The target is a DUF2442 domain-containing protein from Bacteroidota, possibly a single domain of it: MKFFDYKAEKVEVSEVEIRVTLVDGREAALLISDFPLLKEATSSQRKNVEVINGYALYWPELGEDLSVAGFFEKEMISNNHK

The starting binder is a nanobody, numbered sequentially along its chain: QVQLQESGGGLVQPGGSLRLSCAASGDVGSINAIGWYRQSPGKQRELVATIDRSGDTEHVYSVKGRFTISRENAKNAWYLQMNSLKPEDTGVYYCHAMTDGIRLSWGQGTQVTVSS

This is the structural model for those sequences.
């Protein structure tokens, strides 16, 4: 499965989760509490996110950089643990 | 986690050439694709070119025919050959790795300035 199968249309950041909607309409969310840089940030900083070519989420103020495919592929989430 | 280091930037006249390098270390076996991006001050990073694990490449229209992304398997290194450079190509160039993990990596960037 290619990373480029998961192109984001939008990202929504709340106090609890990051939610990604793909161009095909599928949605997934991850918890902010799982990402220390996001957890310790202000609401404004968490909302300052860029979608990079549809495939990555980048927070320039925080230096956090997350794969869109990783929201949908369980194995990618597990690899983040290491 | 993957660490990326860009190099090869500099000052060059219009029409000139530069070759950028991206060297990877750490969990390099996890890299599925590399992209080159560029950024002008006050703007978001924009895609320039990508190459995936199978060697398939894509280039944005504005650089097609002038820039070529490539990889050197033996060195965990990727390159952006930039020919026929124009002032609008000026910016900081970053490499970006799409890996097996949720957390991704950018390099520190290398400055390219095209000016007479």

All structures and outcomes described here are computational predictions, and none is measured by experiment.

The first candidate carries D52N, in CDR2. On this prediction, the change would make binding no different. Binder D52 only grazes target F4, and the asparagine only grazes target M1. With so little contact, the charge appears to matter little, and the starting design remains the parent.

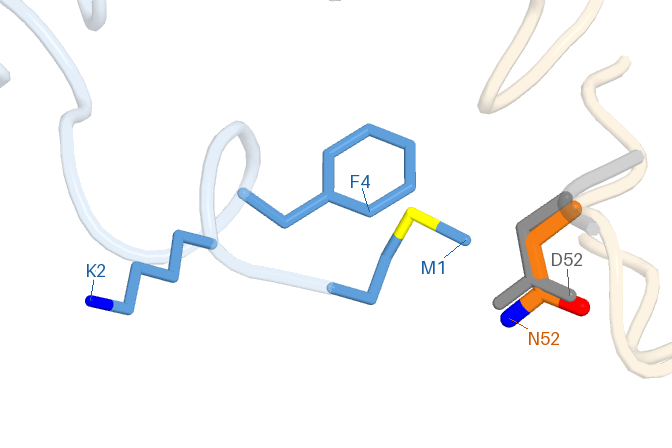
D52N near target M1, K2 and F4, with the old side chain in gray, the new one in orange and target residues in blue. Dashes in these pictures mark polar contacts in a single prediction; the text goes by what most predictions agree on, which may be fewer bonds.

With the parent as the baseline, D100L and R103S, both in CDR3, sharply lower predicted affinity. In the parent, D100 lightly touches target M76 and N79, while R103 brushes a surface that includes the target's acidic D34, E64 and D65. The candidate cannot be placed reliably on the target, so no new contacts are available to explain the loss or assign it to either change. Both are discarded.

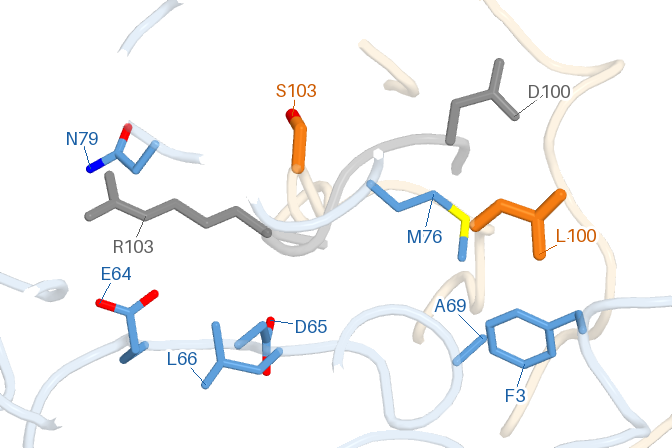
D100L and R103S, with target E64, D65, L66, M76 and N79.

With I102Y, in CDR3, the binder's modelled hold on the target loosens. The isoleucine lies in a hydrophobic patch formed by target L30, F35, L66, G70 and F71. Tyrosine preserves the backbone pairing with target S67 and reaches target K74, but the binder shifts and this position loses target L30, L66 and F71, along with a backbone hydrogen bond to target M76. A large ring with a polar tip probably fits the patch less well, and I102 stays.

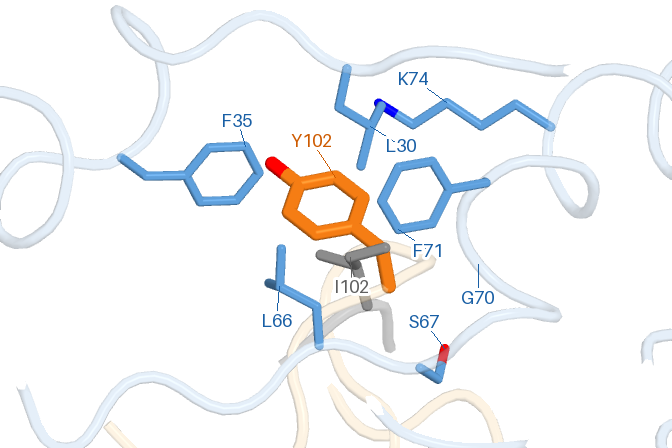
I102Y among target L30, F35, L66, G70, F71 and K74.

The next candidate, L104Y in CDR3, would on this prediction bind more weakly. The leucine rests against target A56, D65, L66 and S67 and pairs its backbone with that of D65. In the shifted complex, tyrosine retains only packing against target D65. The ring may be too bulky to let the two backbones meet, and the change is dropped.

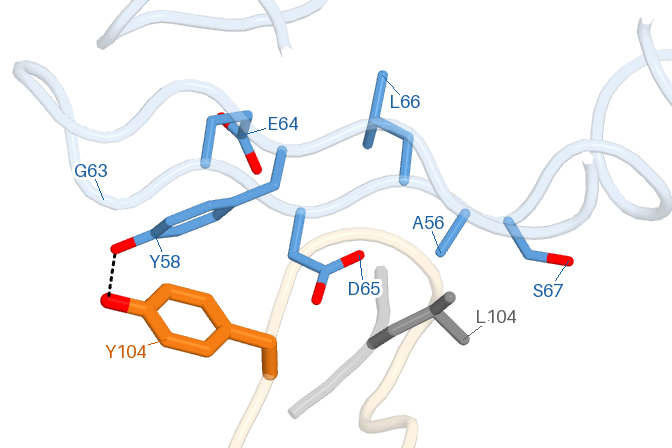
L104Y beside target A56, Y58, D65, L66 and S67.

Relative to the parent, G29P in CDR1 and D100N in CDR3 raise predicted affinity. Binder position 29 has no persistent target contact as either residue, although proline could stiffen the loop. Where D100 only skimmed the target, N100 forms a backbone-mediated hydrogen bond with target N79. Binder I102 and R103 gain similar bonds to target N80, though I102 gives up target F71. Closer engagement of the target's C-terminal segment may explain the gain, but neither change is tested alone. Both pass into the new parent.

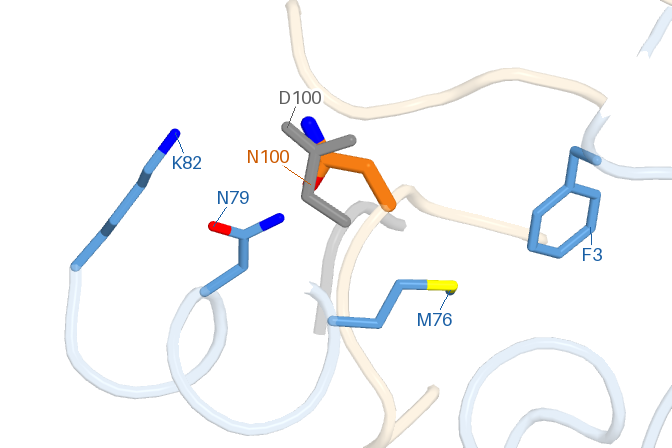
D100N with target F3, M76, N79 and K82.

With L104I, the binder's predicted hold loosens. Isoleucine keeps the backbone bond to target D65 and the packing against target D65, L66 and S67, and even adds A56, so the local contacts do not explain the loss. The binder does shift, and its framework residues Q44 and R45 leave target E50 and Y58. Leucine is retained.

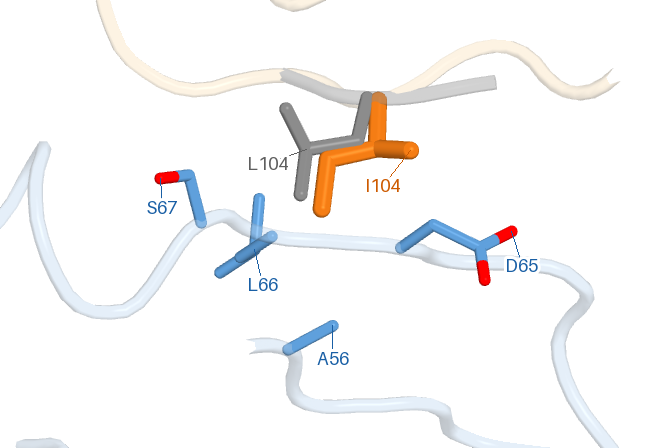
L104I against target A56, D65, L66 and S67.

On this prediction, N32V in CDR1 and M98V in CDR3 would make binding much weaker. Binder position 32 makes only glancing contacts before and after. Binder M98 lies against target F3 and Y55, whereas the shorter valine keeps F3 and exchanges Y55 for M76. The binder also moves, bringing its E58 near the like charge of target D5. Losing methionine's reach across the aromatic residues is a plausible cause, though N32V may contribute, and neither change is kept.

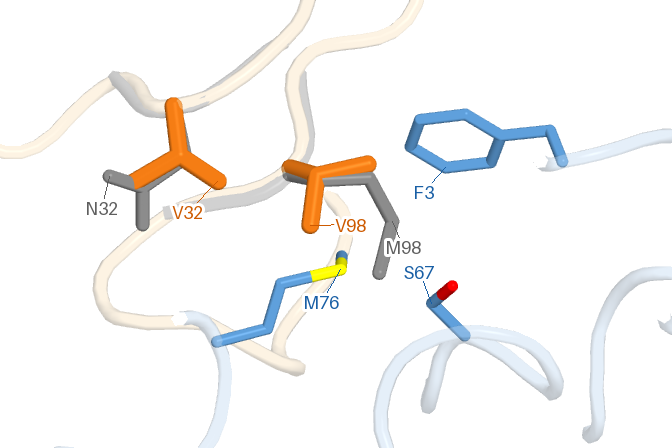
M98V and N32V near target F3, S67 and M76, with the old binder superimposed on the new pose.

With the parent as the baseline, N100H and I102K greatly lower computed affinity. Histidine loses the bond that N100 made to target N79. Lysine still pairs with the backbone of target S67 and touches target L30 and G70, but no longer packs against F35, L66 or the C-terminal segment. As the complex rearranges, binder H96 also loses its hydrogen bond to target D65. Placing a charge in a hydrophobic patch is probably costly, although the pair does not isolate that effect. The parent stands.

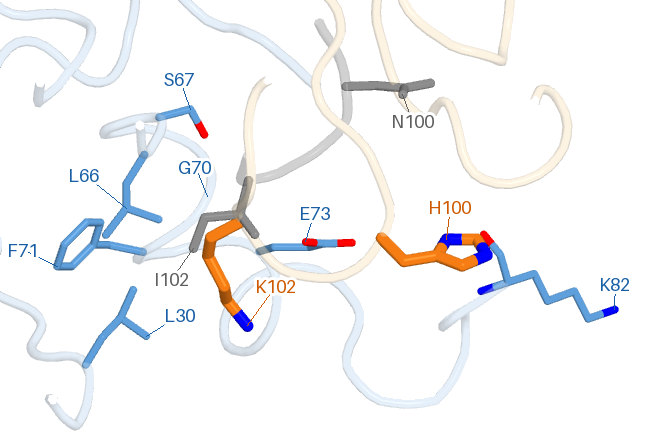
I102K and N100H with target L30, L66, S67, G70, F71 and E73.

With A33V in CDR1 and S105A in CDR3, the modelled hold on the target slackens. Binder A33 contacts target F4, while valine, in a shifted pose, meets target M1 and F3. Binder S105 has a backbone-mediated hydrogen bond to target D65, and alanine makes no lasting contact. Either the added bulk or the lost bond could be responsible, and both changes are set aside.

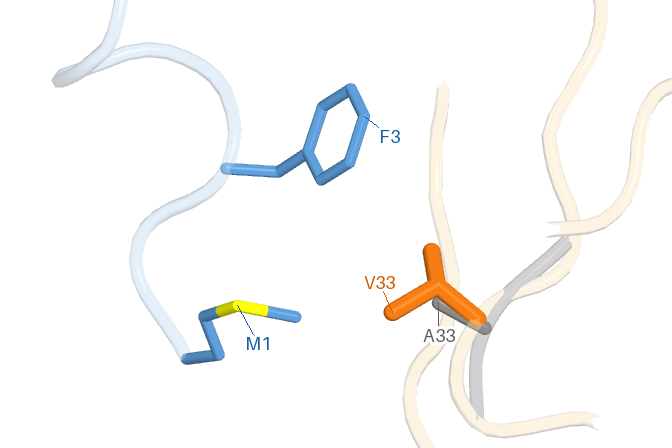
A33V beside target M1 and F3, with the old binder overlaid on the new pose.

The candidate with I102V and S105R is predicted to bind far more weakly. Valine keeps target F35, G70 and the backbone pairing with S67, and picks up F71, but loses L66 and the contacts with M76, I77 and N80. Arginine forfeits the serine's bond to target D65 and finds no stable partner. A smaller side chain may underfill the hydrophobic patch, but its effect cannot be separated from that of the arginine or the accompanying shift. Neither change is carried forward.

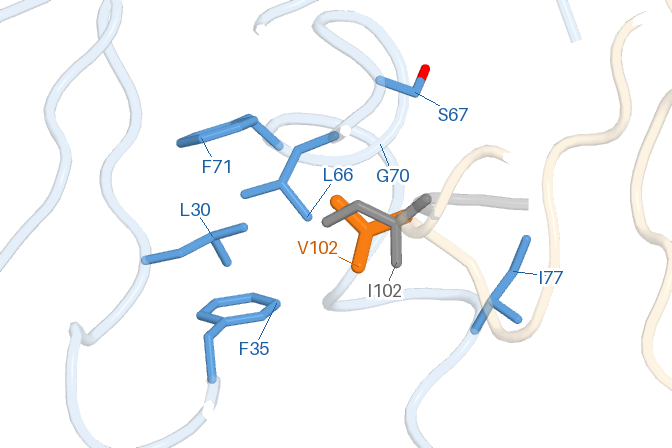
I102V among target L30, F35, L66, G70, F71 and I77.

Against the same parent, L104A and S105G lower predicted affinity steeply. Alanine loses both the leucine's packing on target D65, L66 and S67 and its backbone bond to D65, while glycine barely reaches that aspartate. This stretch of CDR3 effectively lets go of the target strand, which suggests that backbone pairing needs support from side chains, a well-ordered loop or both. The pair is rejected.

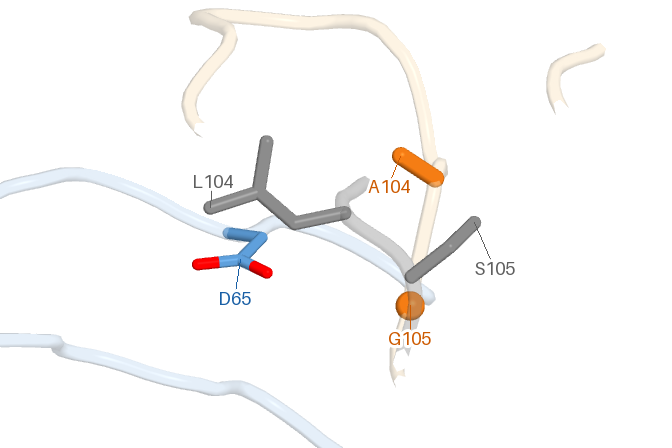
L104A and S105G near target D65, with the old binder superimposed on the new pose.

With G101A and L104Q, both in CDR3, the binder's hold is expected to loosen greatly. In the parent, G101 lightly touches target S67, M76, N79 and N80, and L104 lies along the target strand at D65. No dependable pose emerges for the candidate, so contacts cannot explain the result. A methyl group could hinder the loop's turn, and a polar amide could suit the leucine's site poorly, but both ideas are conjecture. The parent is unchanged.

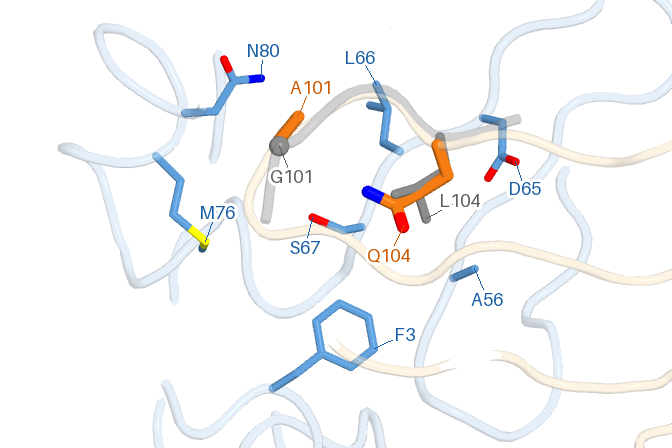
L104Q and G101A with target A56, D65, L66, S67, M76 and N80.

On this prediction, R103H in CDR3 would make binding stronger. Arginine engages target N80, whereas histidine packs against target F35 and L66 and forms a hydrogen bond to target E64. A compact ring bearing polar nitrogens seems well suited to a site where hydrophobic surface borders a carboxylate.

The binder also repositions. Its Q44 and R45 leave target E50 and Y58, its A33 meets target F3, and its framework L47 contacts target F4 and N53. Similar movements occur in several candidates predicted to bind more weakly, so the histidine's own contacts are the likelier source of the gain. This candidate becomes the parent.

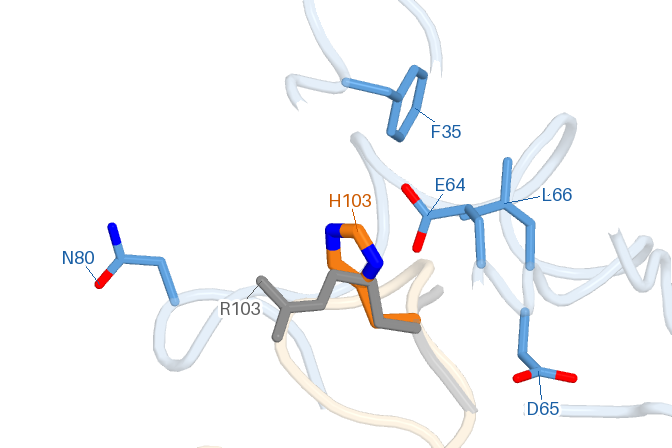
R103H with target F35, E64, D65, L66 and N80.

With the new parent as the baseline, G101S and H103F lower predicted affinity. Phenylalanine preserves the packing against target F35 and L66 but cannot form the hydrogen bond to target E64. Binder position 101 trades faint contacts with target G70, K74 and I77 for equally faint ones nearby, and the pose shifts again. The result is consistent with a need for the ring's polarity, although G101S may share responsibility. Both changes are dropped.

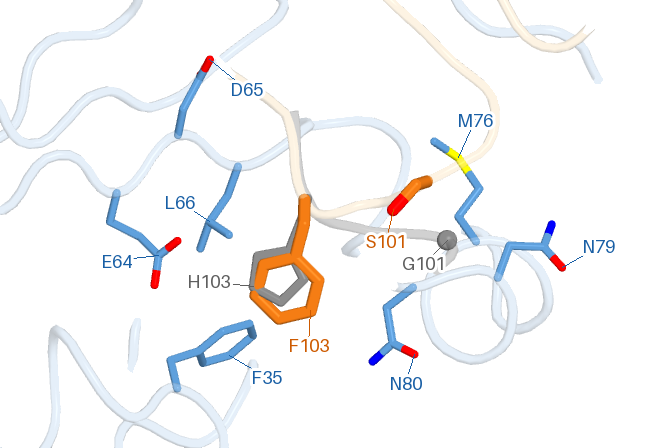
H103F and G101S near target F35, E64, L66, M76, N79 and N80.

With I34V in CDR1 and D52T in CDR2, the computed hold on the target is essentially unchanged. Binder position 34 has no sustained target contact in either form. In this parent, D52 packs against target M1 and bonds to its backbone, while threonine only brushes target M1 and F3. That bond, at a probably mobile chain end, seems to be worth little. The parent is kept.

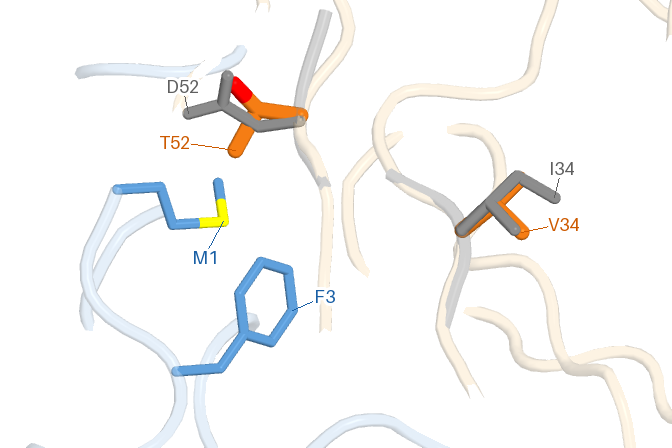
D52T and I34V with target M1 and F3.

H103V and L104N together would, on this prediction, weaken binding. Valine loses the histidine's contacts with target F35, L66 and E64 and merely grazes target D65. Asparagine keeps the backbone pairing with target D65 and adds another hydrogen bond to it, but loses target A56 and L66. The added bond apparently fails to repay what the two positions give up, and neither change is adopted.

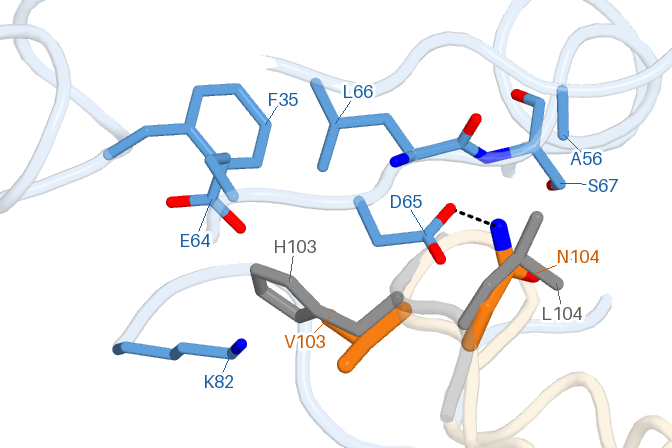
L104N and H103V among target F35, A56, E64, D65, L66 and S67.

Compared with the parent, N32S in CDR1 keeps predicted affinity at baseline. Neither asparagine nor serine contacts the target consistently, which probably explains why one small polar residue can replace the other. The parent retains N32.

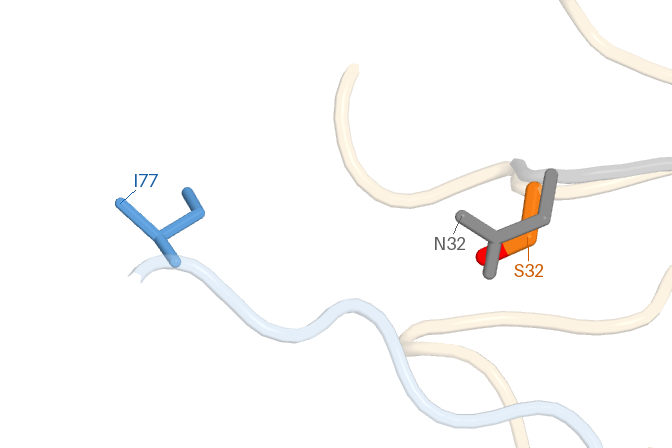
N32S shown with target I77.

With D52T alone, the binder's modelled hold is about the same. The hydrogen bond and packing at target M1 again give way to light contact with target M1 and F3, and binder M98 also loses target M1. Together with the earlier changes at position 52, this suggests that the target's first residue contributes little. The change is not taken up.

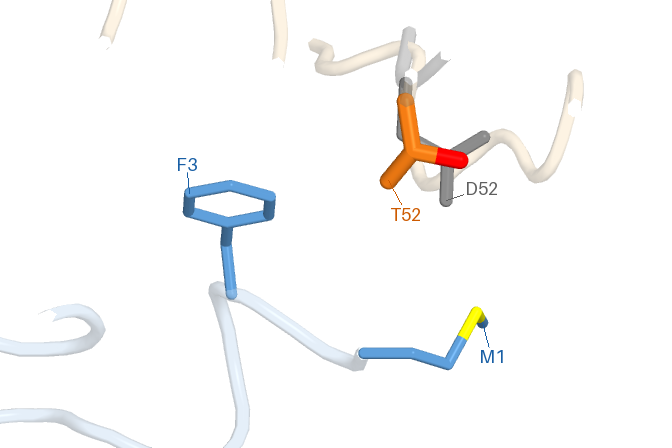
D52T beside target M1 and F3.

The best design overall carries G29P, D100N and R103H, has a confidently modelled interface, and is predicted to bind far more strongly than the starting nanobody: QVQLQESGGGLVQPGGSLRLSCAASGDVPSINAIGWYRQSPGKQRELVATIDRSGDTEHVYSVKGRFTISRENAKNAWYLQMNSLKPEDTGVYYCHAMTNGIHLSWGQGTQVTVSS

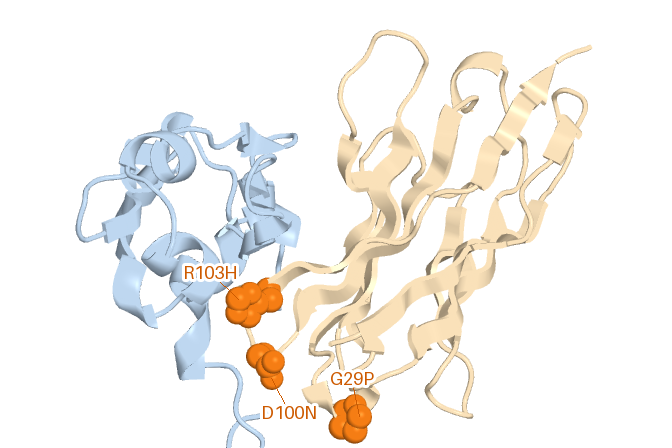
The whole final complex, with the target in pale blue, the binder in pale orange and the side chains that differ from the start as orange spheres.

For this target, the predictions favor a binder whose CDR3 pairs its backbone with target D65 and S67 and covers the adjoining hydrophobic surface. Binder positions 102 to 104 carry this interaction. Isoleucine is preferred at 102, where it fills the patch of target L30, F35, L66, G70 and F71. Histidine is preferred at 103, offering a ring for target F35 and L66 and a hydrogen bond for target E64. Leucine is preferred at 104, against target A56 and the D65 strand, where even its isomer does less well. Binder P29 and N100 are favored as a pair, although neither makes a notable contact in the final complex.

A second contact area surrounds target F3 and F4, which meet binder A33, L47, T50, E58, V60 and M98, while the binder's framework Y37 and W106 engage target I52 and D65, respectively. A small residue at binder position 33 and a long nonpolar one at 98 appear preferable, as does keeping G101 and S105, but that evidence comes only from paired changes. Binder positions 32, 34 and 52 tolerate conservative changes without predicted benefit. The predictions argue against tyrosine at 102 or 104 and, less directly, against smaller, charged or polar side chains there, even when the replacement offers an extra hydrogen bond.